User: The target is a DUF559 domain-containing protein from Corynebacterium hindlerae: MIYVLRERITYWTAKVTGLWLTELRAVQILDAARRYAGVTLQAVRKAARRRLCQRRLKRLMKLSVPNADSPQETTLRLMLKRLLPGWTTQHEVYENGTLVTIVDFAWVHLKVAIYYDGEHHGDQKNIDRDNEILAYLEEQGWHVMRVTKGMLRREQDLMRRVRRKLEKAGAEFGNGN

The starting design is a 63-residue minibinder: MSKTIIIDFDLIDEDGEEIEITFIFESSEKVVKMVTYLMKDMKDEPFRDALLELLKKVLEKSQ

The two are predicted to dock like this:
Amino acid sequence: MIYVLRERITYWTAKVTGLWLTELRAVQILDAARRYAGVTLQAVRKAARRRLCQRRLKRLMKLSVPNADSPQETTLRLMLKRLLPGWTTQHEVYENGTLVTIVDFAWVHLKVAIYYDGEHHGDQKNIDRDNEILAYLEEQGWHVMRVTKGMLRREQDLMRRVRRKLEKAGAEFGNGN
Amino acid sequence: MSKTIIIDFDLIDEDGEEIEITFIFESSEKVVKMVTYLMKDMKDEPFRDALLELLKKVLEKSQ
Repeated sequence: MIYVLRERITYWTAKVTGLWLTELRAVQILDAARRYAGVTLQAVRKAARRRLCQRRLKRLMKLSVPNADSPQETTLRLMLKRLLPGWTTQHEVYENGTLVTIVDFAWVHLKVAIYYDGEHHGDQKNIDRDNEILAYLEEQGWHVMRVTKGMLRREQDLMRRVRRKLEKAGAEFGNGN
Repeated sequence: MSKTIIIDFDLIDEDGEEIEITFIFESSEKVVKMVTYLMKDMKDEPFRDALLELLKKVLEKSQ
């Protein structure tokens, strides 16, 4: 049930109640709030002190980032964190001191880059720029994979493709002779 | 339009514990951006309906 409360002259209050949250949904909400509402992890810690298990709070804070671009990026991040270690987020790539791009997920030591490519990146101007960035990354030896919304629905296939990309870049995942 | 908007989430986690998360927005535009962002992956109809009602209320107040 949702209702709106008006409490003070200088502000307006709304309340969202009675919703069950999975861990994924909780992280998506936290990421969104940090991006758009100026929420800090310190503020979250304060608000949760008496109400949430400290183990669970610590886990949510560890999974959240302040600069996620979509809920699907959060989905991809949690998949990678659960299944494949060794990546970083928001890796900056430069050309002659000028920022070229920020890679969503990178295994920097292997030069493997993964982007979530949502529908909002589809206008012609952004397509031309995206293609130039991809060409530069490939010239610099990066193995690049763009993940679409539809690919997220097939987790096993997606993780197999990511693993193969890593193996081509020199990662080892199994027994070899 | 420059009024602060406070949104309280009273949520129930997987263990049945209630948590309260308070978000403070500088403007209704930021609330609209957050709701629009979350709506990109909304197959959970109760949550989607809740966010749509929140958005409707915020837009009514922002005349």

Where does it sit?

Advisor: Its first strand pairs with the target's Thr10–Val16 strand, while its second strand and helices cover the target helix around Ile29 and Tyr36, reaching Pro71. All structures and outcomes here are predicted, not measured. Each step is compared with the reference, the best design so far.

User: Does I21M+P46Q tend to improve or spoil binding?

Advisor: It is predicted to improve it, and becomes the reference. In the binder's second strand, Ile21 has no steady contact, whereas Met21 grazes target Ala26, Ile29 and Leu57. Second-helix Gln46 rests against target Leu19, which proline only brushes. Either swap may help cover this hydrophobic surface.

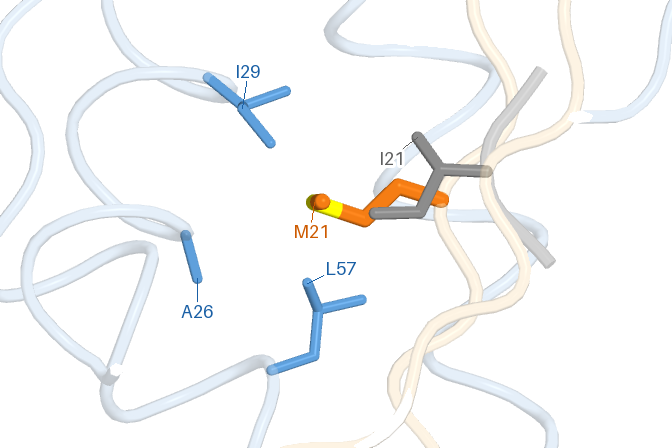
I21M, old side chain gray and new orange, with target Ala26, Ile29 and Leu57 in blue. The close-ups each come from a single predicted structure, whose polar contacts are dashed; the text follows the consensus of the predictions, so the two can differ.

User: Does D8N+L11P make this a weaker binder?

Advisor: Yes, much weaker in the model, and the pose shifts. Binder position 8 loses its backbone hydrogen bonds to target Ala14 and Val16, and position 11 keeps target Leu21 but loses Leu19. Proline lacks a backbone NH and may distort the pairing strand.

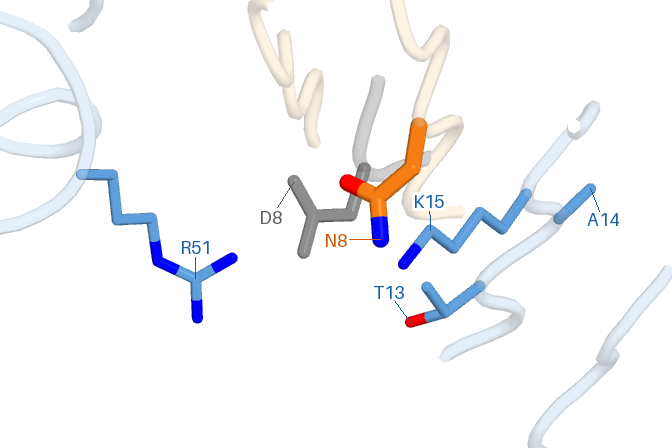
D8N with target Thr13, Ala14 and Lys15.

User: Is D41E+L54E worse at binding than the reference?

Advisor: Yes, far worse by prediction, with no reliable placement. In the reference, binder loop residue Asp41 hydrogen-bonds to target Arg25 and Gln28, and second-helix Leu54 touches target Ile2. Charging that hydrophobic position could be the problem.

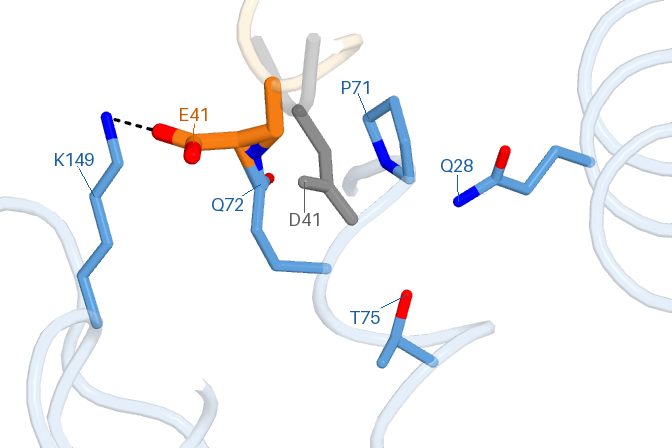
D41E with target Gln28, Pro71 and Gln72.

User: How would D10N+Y37L change the interaction?

Advisor: It would be expected to weaken it greatly, leaving the pose uncertain. Binder Asp10 forms a salt bridge with target Lys15, which neutral asparagine cannot. First-helix Tyr37 lies between target Ala32, Tyr36 and Pro71, hydrogen-bonding to the target backbone at Ala68 and Ser70. Leucine offers neither ring nor hydroxyl.

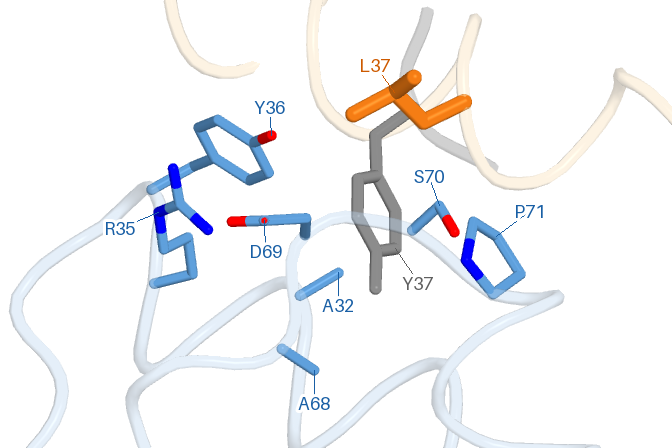
Y37L with target Ala32, Tyr36 and Pro71.

User: Is D13R+E14Q a weaker or stronger partner?

Advisor: Much weaker, the model suggests, with a shifted pose. Binder Asp13 pairs with target Arg56, whereas arginine only grazes it and may be repelled. Binder loop position 14 trades target Thr22 for faint contacts with Trp20 and Arg56.

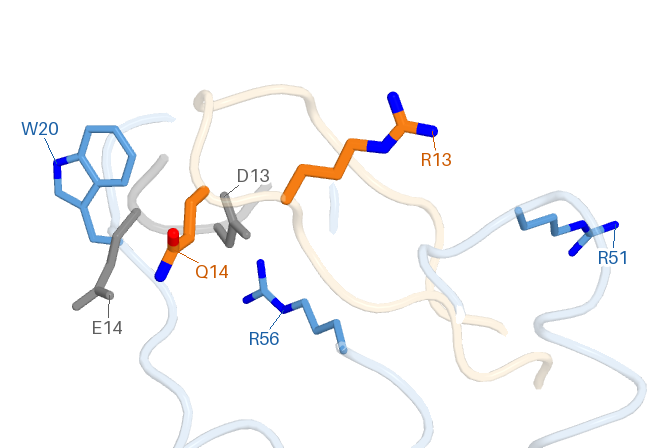
D13R+E14Q, superposed, with target Trp20, Arg51 and Arg56.

User: Does F9R+Y37D improve or spoil binding?

Advisor: It is predicted to spoil it badly, and no dependable pose emerges. First-strand Phe9 lies against target Val16 and Ile29, an unpromising place for charge. Aspartate is also probably too short to fill the pocket that binder Tyr37 occupies.

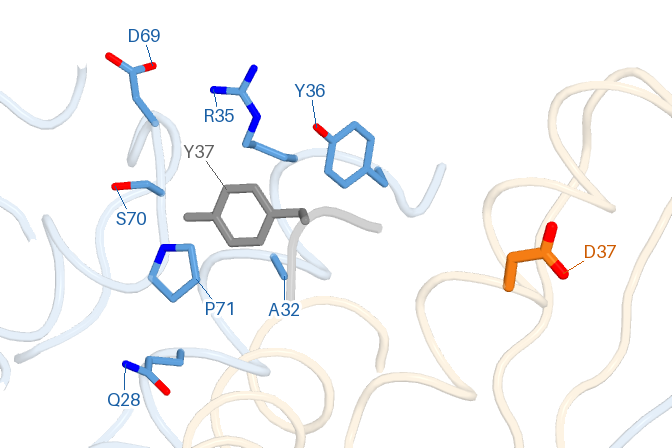
Y37D, superposed, with target Ala32, Tyr36 and Ser70.

User: Does E14V+L38Q weaken the binder?

Advisor: Yes, sharply, according to the model, which cannot place it confidently. Binder Glu14 normally touches target Thr22, and first-helix Leu38 sits against target Gln28, Ile29 and Ala32. A polar amide may suit that largely nonpolar patch poorly.

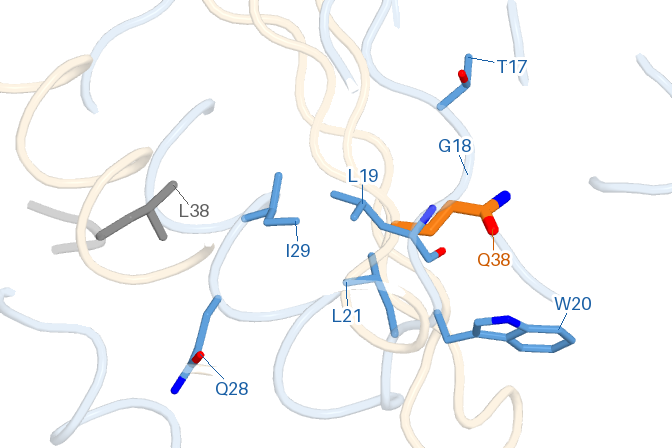
L38Q, superposed, with target Leu19, Gln28 and Ile29.

User: Is F9W+M21Y+F23V+Y37I worse than the reference?

Advisor: Yes, predicted binding is far worse, with no trustworthy pose. Binder Phe9 and Met21, both near target Ile29, grow bulkier. Binder Phe23, against target Leu30 and Ala33, loses its ring, as does binder Tyr37. All stay largely hydrophobic, so shape probably matters too.

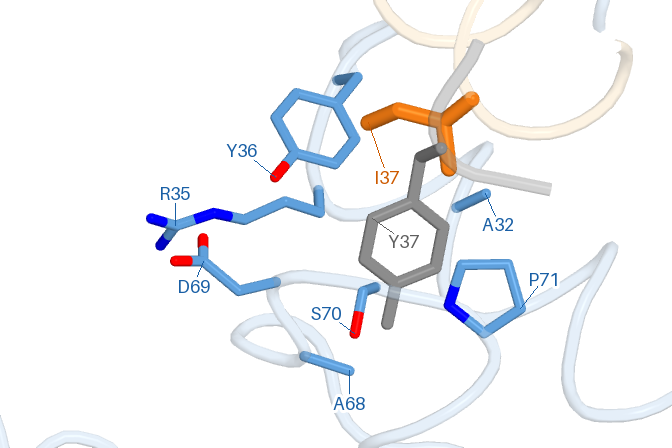
Y37I with target Arg35, Tyr36 and Pro71.

User: How would T4L+F9L+E20F+K33M change the interaction?

Advisor: It would weaken it severely in the prediction, leaving the placement unresolved. Binder Glu20 gives up the charge that pairs with target Arg50. Binder Thr4, Phe9 and Lys33 normally touch target Tyr11, Val16 and Tyr36 respectively, so no single cause stands out.

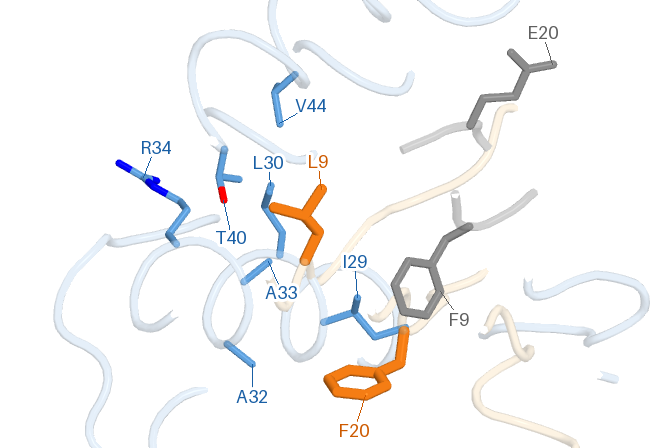
E20F+F9L, superposed, with target Ile29, Leu30 and Ala33.

User: Is D10N+D13Q+I24T+L38S a weaker or stronger partner?

Advisor: Far weaker, as modelled, without a credible pose. The swaps neutralize the partners of target Lys15 and Arg56 and shrink binder Leu38 to a polar serine. Binder Ile24 bonds to target Gly38 through its backbone, which threonine could in principle preserve.

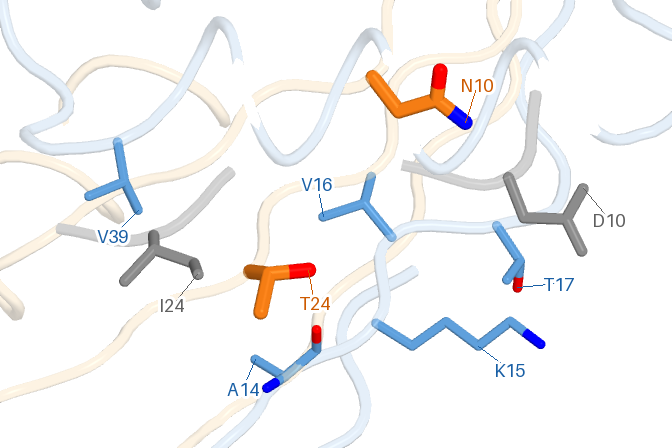
D10N+I24T, superposed, with target Lys15, Thr17 and Val39.

User: Does E20K+Y37D tend to help or harm binding?

Advisor: It is expected to harm it greatly, and the docking is uncertain. Lysine reverses the binder charge facing target Arg50, while aspartate again removes the ring beside target Tyr36 and Pro71. Either could contribute.

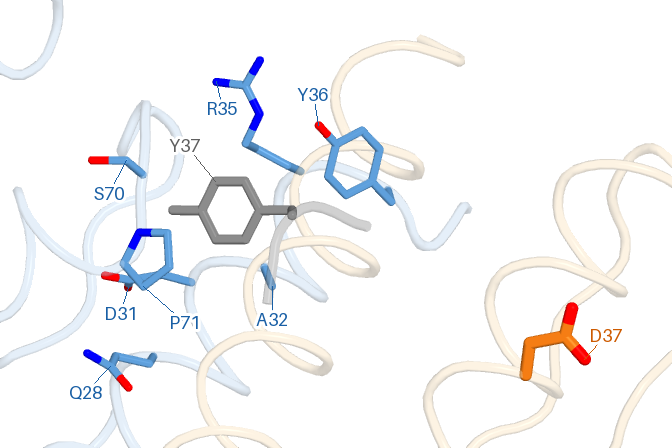
Y37D, superposed, with target Asp31, Arg35 and Tyr36.

User: Does F9L+E14Q make this a weaker binder?

Advisor: Yes, predicted binding is weaker. Binder Leu9 keeps target Val16 but no longer reaches Ile29, and binder Gln14 only brushes target Thr22 and Trp20. The phenyl ring may span the gap between target strand and helix better.

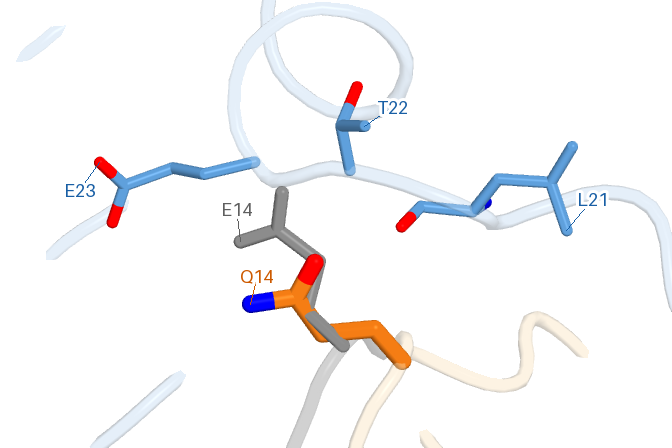
E14Q with target Leu21, Thr22 and Glu23.

User: Is D8T+D13G worse at binding than the reference?

Advisor: No, it is predicted to be better, and both swaps carry forward. Binder Thr8 keeps the backbone bonds to target Ala14 and Val16, and threonine's preference for strands may help. Binder Gly13 gives up the salt bridge to target Arg56, so losing that bridge alone probably does not explain the D13R+E14Q step. Elsewhere, binder Glu20 now pairs with target Lys15.

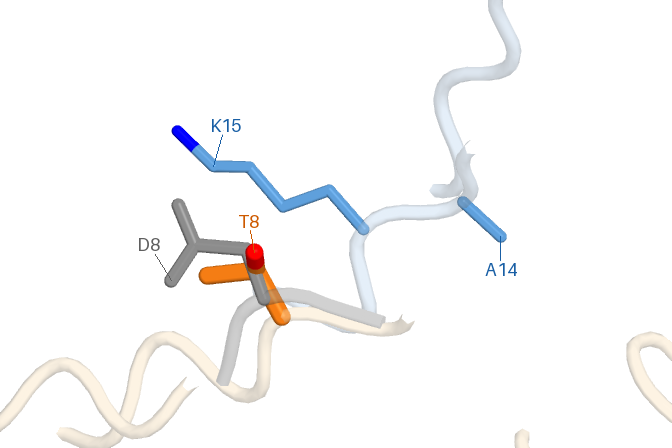
D8T with target Ala14 and Lys15.

User: How would E20P+Y37K change the interaction?

Advisor: It would weaken it drastically in the model, with no settled pose. Proline removes the charge pairing with target Lys15 and may disrupt the binder's second strand. Flexible lysine probably cannot reproduce tyrosine's broad packing between target Tyr36 and Pro71.

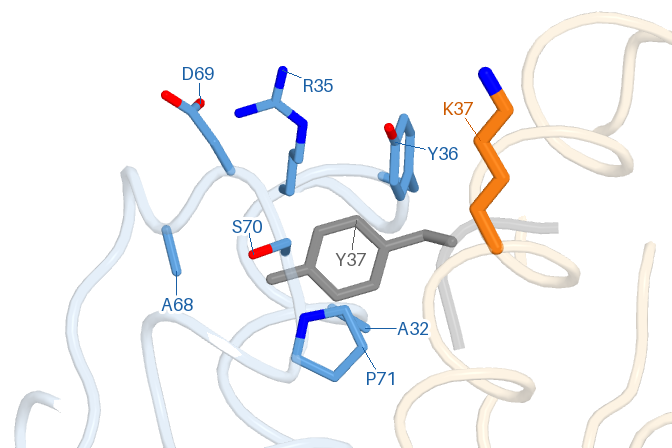
Y37K, superposed, with target Tyr36, Asp69 and Pro71.

User: Is E18T+K40E a weaker or stronger partner?

Advisor: Weaker, the prediction suggests. Binder position 18, previously without a steady contact, grazes target Cys53. Binder loop position 40 keeps target Pro71 and Gln72 and adds a backbone bond to Lys149. Binder Tyr37 loses its packing against target Ala68, but the contacts don't clearly explain the decline.

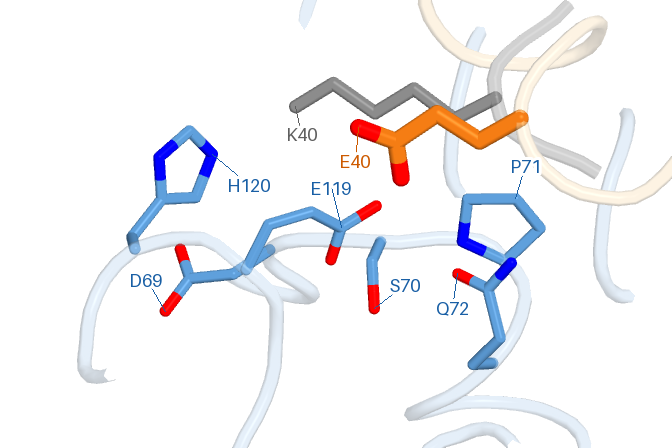
K40E with target Pro71, Gln72 and Glu119.

User: Does D10E+I19M+Y37W+M42Q improve or spoil binding?

Advisor: It is predicted to improve it, and becomes the reference. Binder Trp37 keeps tyrosine's packing partners, adds target Asp31, and hydrogen-bonds to the target backbone at Ala68 and Asp69. Like tyrosine, it combines a flat ring with a donor, which may be what this pocket favors.

Binder Met19 extends beyond target Arg56 to Leu57 and Leu60. Binder Gln42 hydrogen-bonds to target Gln28, where methionine only brushes Arg25. Binder Glu10 loses target Lys15 but keeps the backbone bond to Val16. No swap can be credited alone.

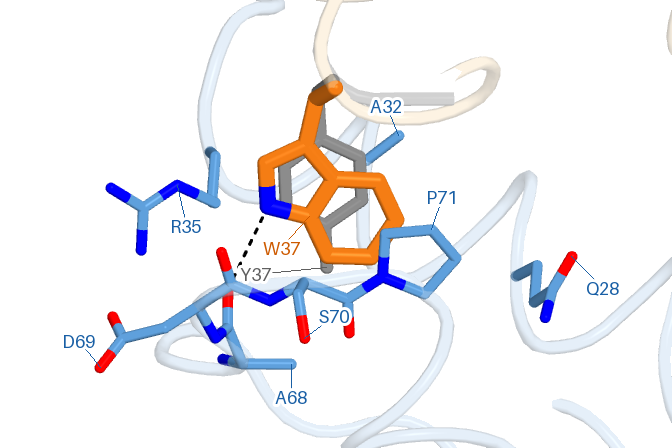
Y37W with target Ala32, Ala68, Asp69 and Pro71.

User: Does L11D+E18D+F23Q+K33D weaken the binder?

Advisor: Yes, greatly, by prediction. Binder Leu11 nestles among target Leu19, Leu21, Ala26 and Ile29; aspartate keeps only Leu21, though it gains a salt bridge to Arg56. Binder Gln23 keeps target Ala33 but loses Ile29, Leu30 and Thr40. Binder Asp18 sheds faint contacts, and Asp33 still touches target Tyr36. Lost hydrophobic packing seems the likeliest cause.

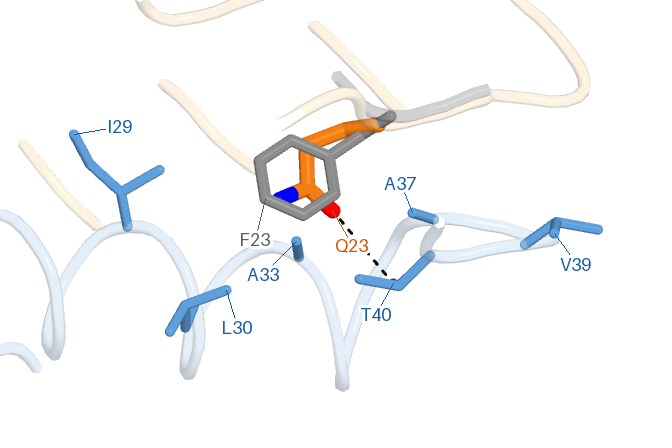
F23Q with target Ile29, Leu30, Ala33 and Thr40.

User: Is I12Y+I24W worse at binding than the reference?

Advisor: No, they are comparable in the model, and the reference stays. Binder position 12 keeps its backbone bonds to target Leu19 and Leu21, as does position 24 to target Gly38. Reliance on the backbone may explain why both tolerate larger side chains, although contacts rearrange at the binder's N-terminus.

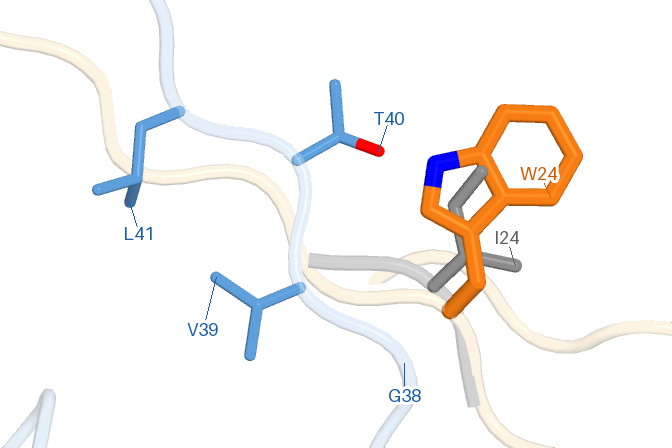
I24W with target Gly38, Val39 and Thr40.

User: Which design is best overall?

Advisor: The one carrying I21M+P46Q, D8T+D13G and D10E+I19M+Y37W+M42Q, predicted to bind far better than the start: MSKTIIITFELIGEDGEEMEMTFIFESSEKVVKMVTWLMKDQKDEQFRDALLELLKKVLEKSQ

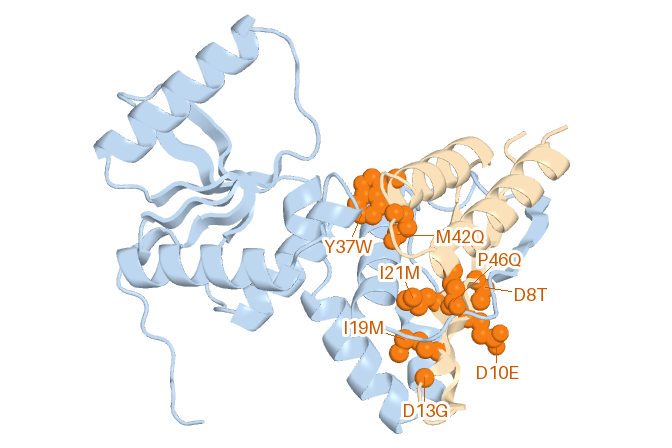
The final complex, target pale blue and binder pale orange, with side chains that differ from the start as orange spheres.

User: What does this target want from a binder?

Advisor: The predictions favor an intact first strand, with binder positions 4, 6, 8, 10 and 12 bonding to the target backbone. They favor hydrophobic side chains around target Ile29 and its helix, supplied by binder Phe9, Leu11, Met21, Phe23, Leu38 and Phe47. At binder position 37 they favor an aromatic hydrogen-bond donor, tryptophan or tyrosine. At the rim, the best design sets acidic Asp15, Glu20 and Asp44 against target Arg56, Lys15 and Arg25.

They disfavor proline in the strands, polar or charged replacements in the hydrophobic patch, and nonaromatic residues at position 37. Because every step combines swaps, each of these preferences remains an inference.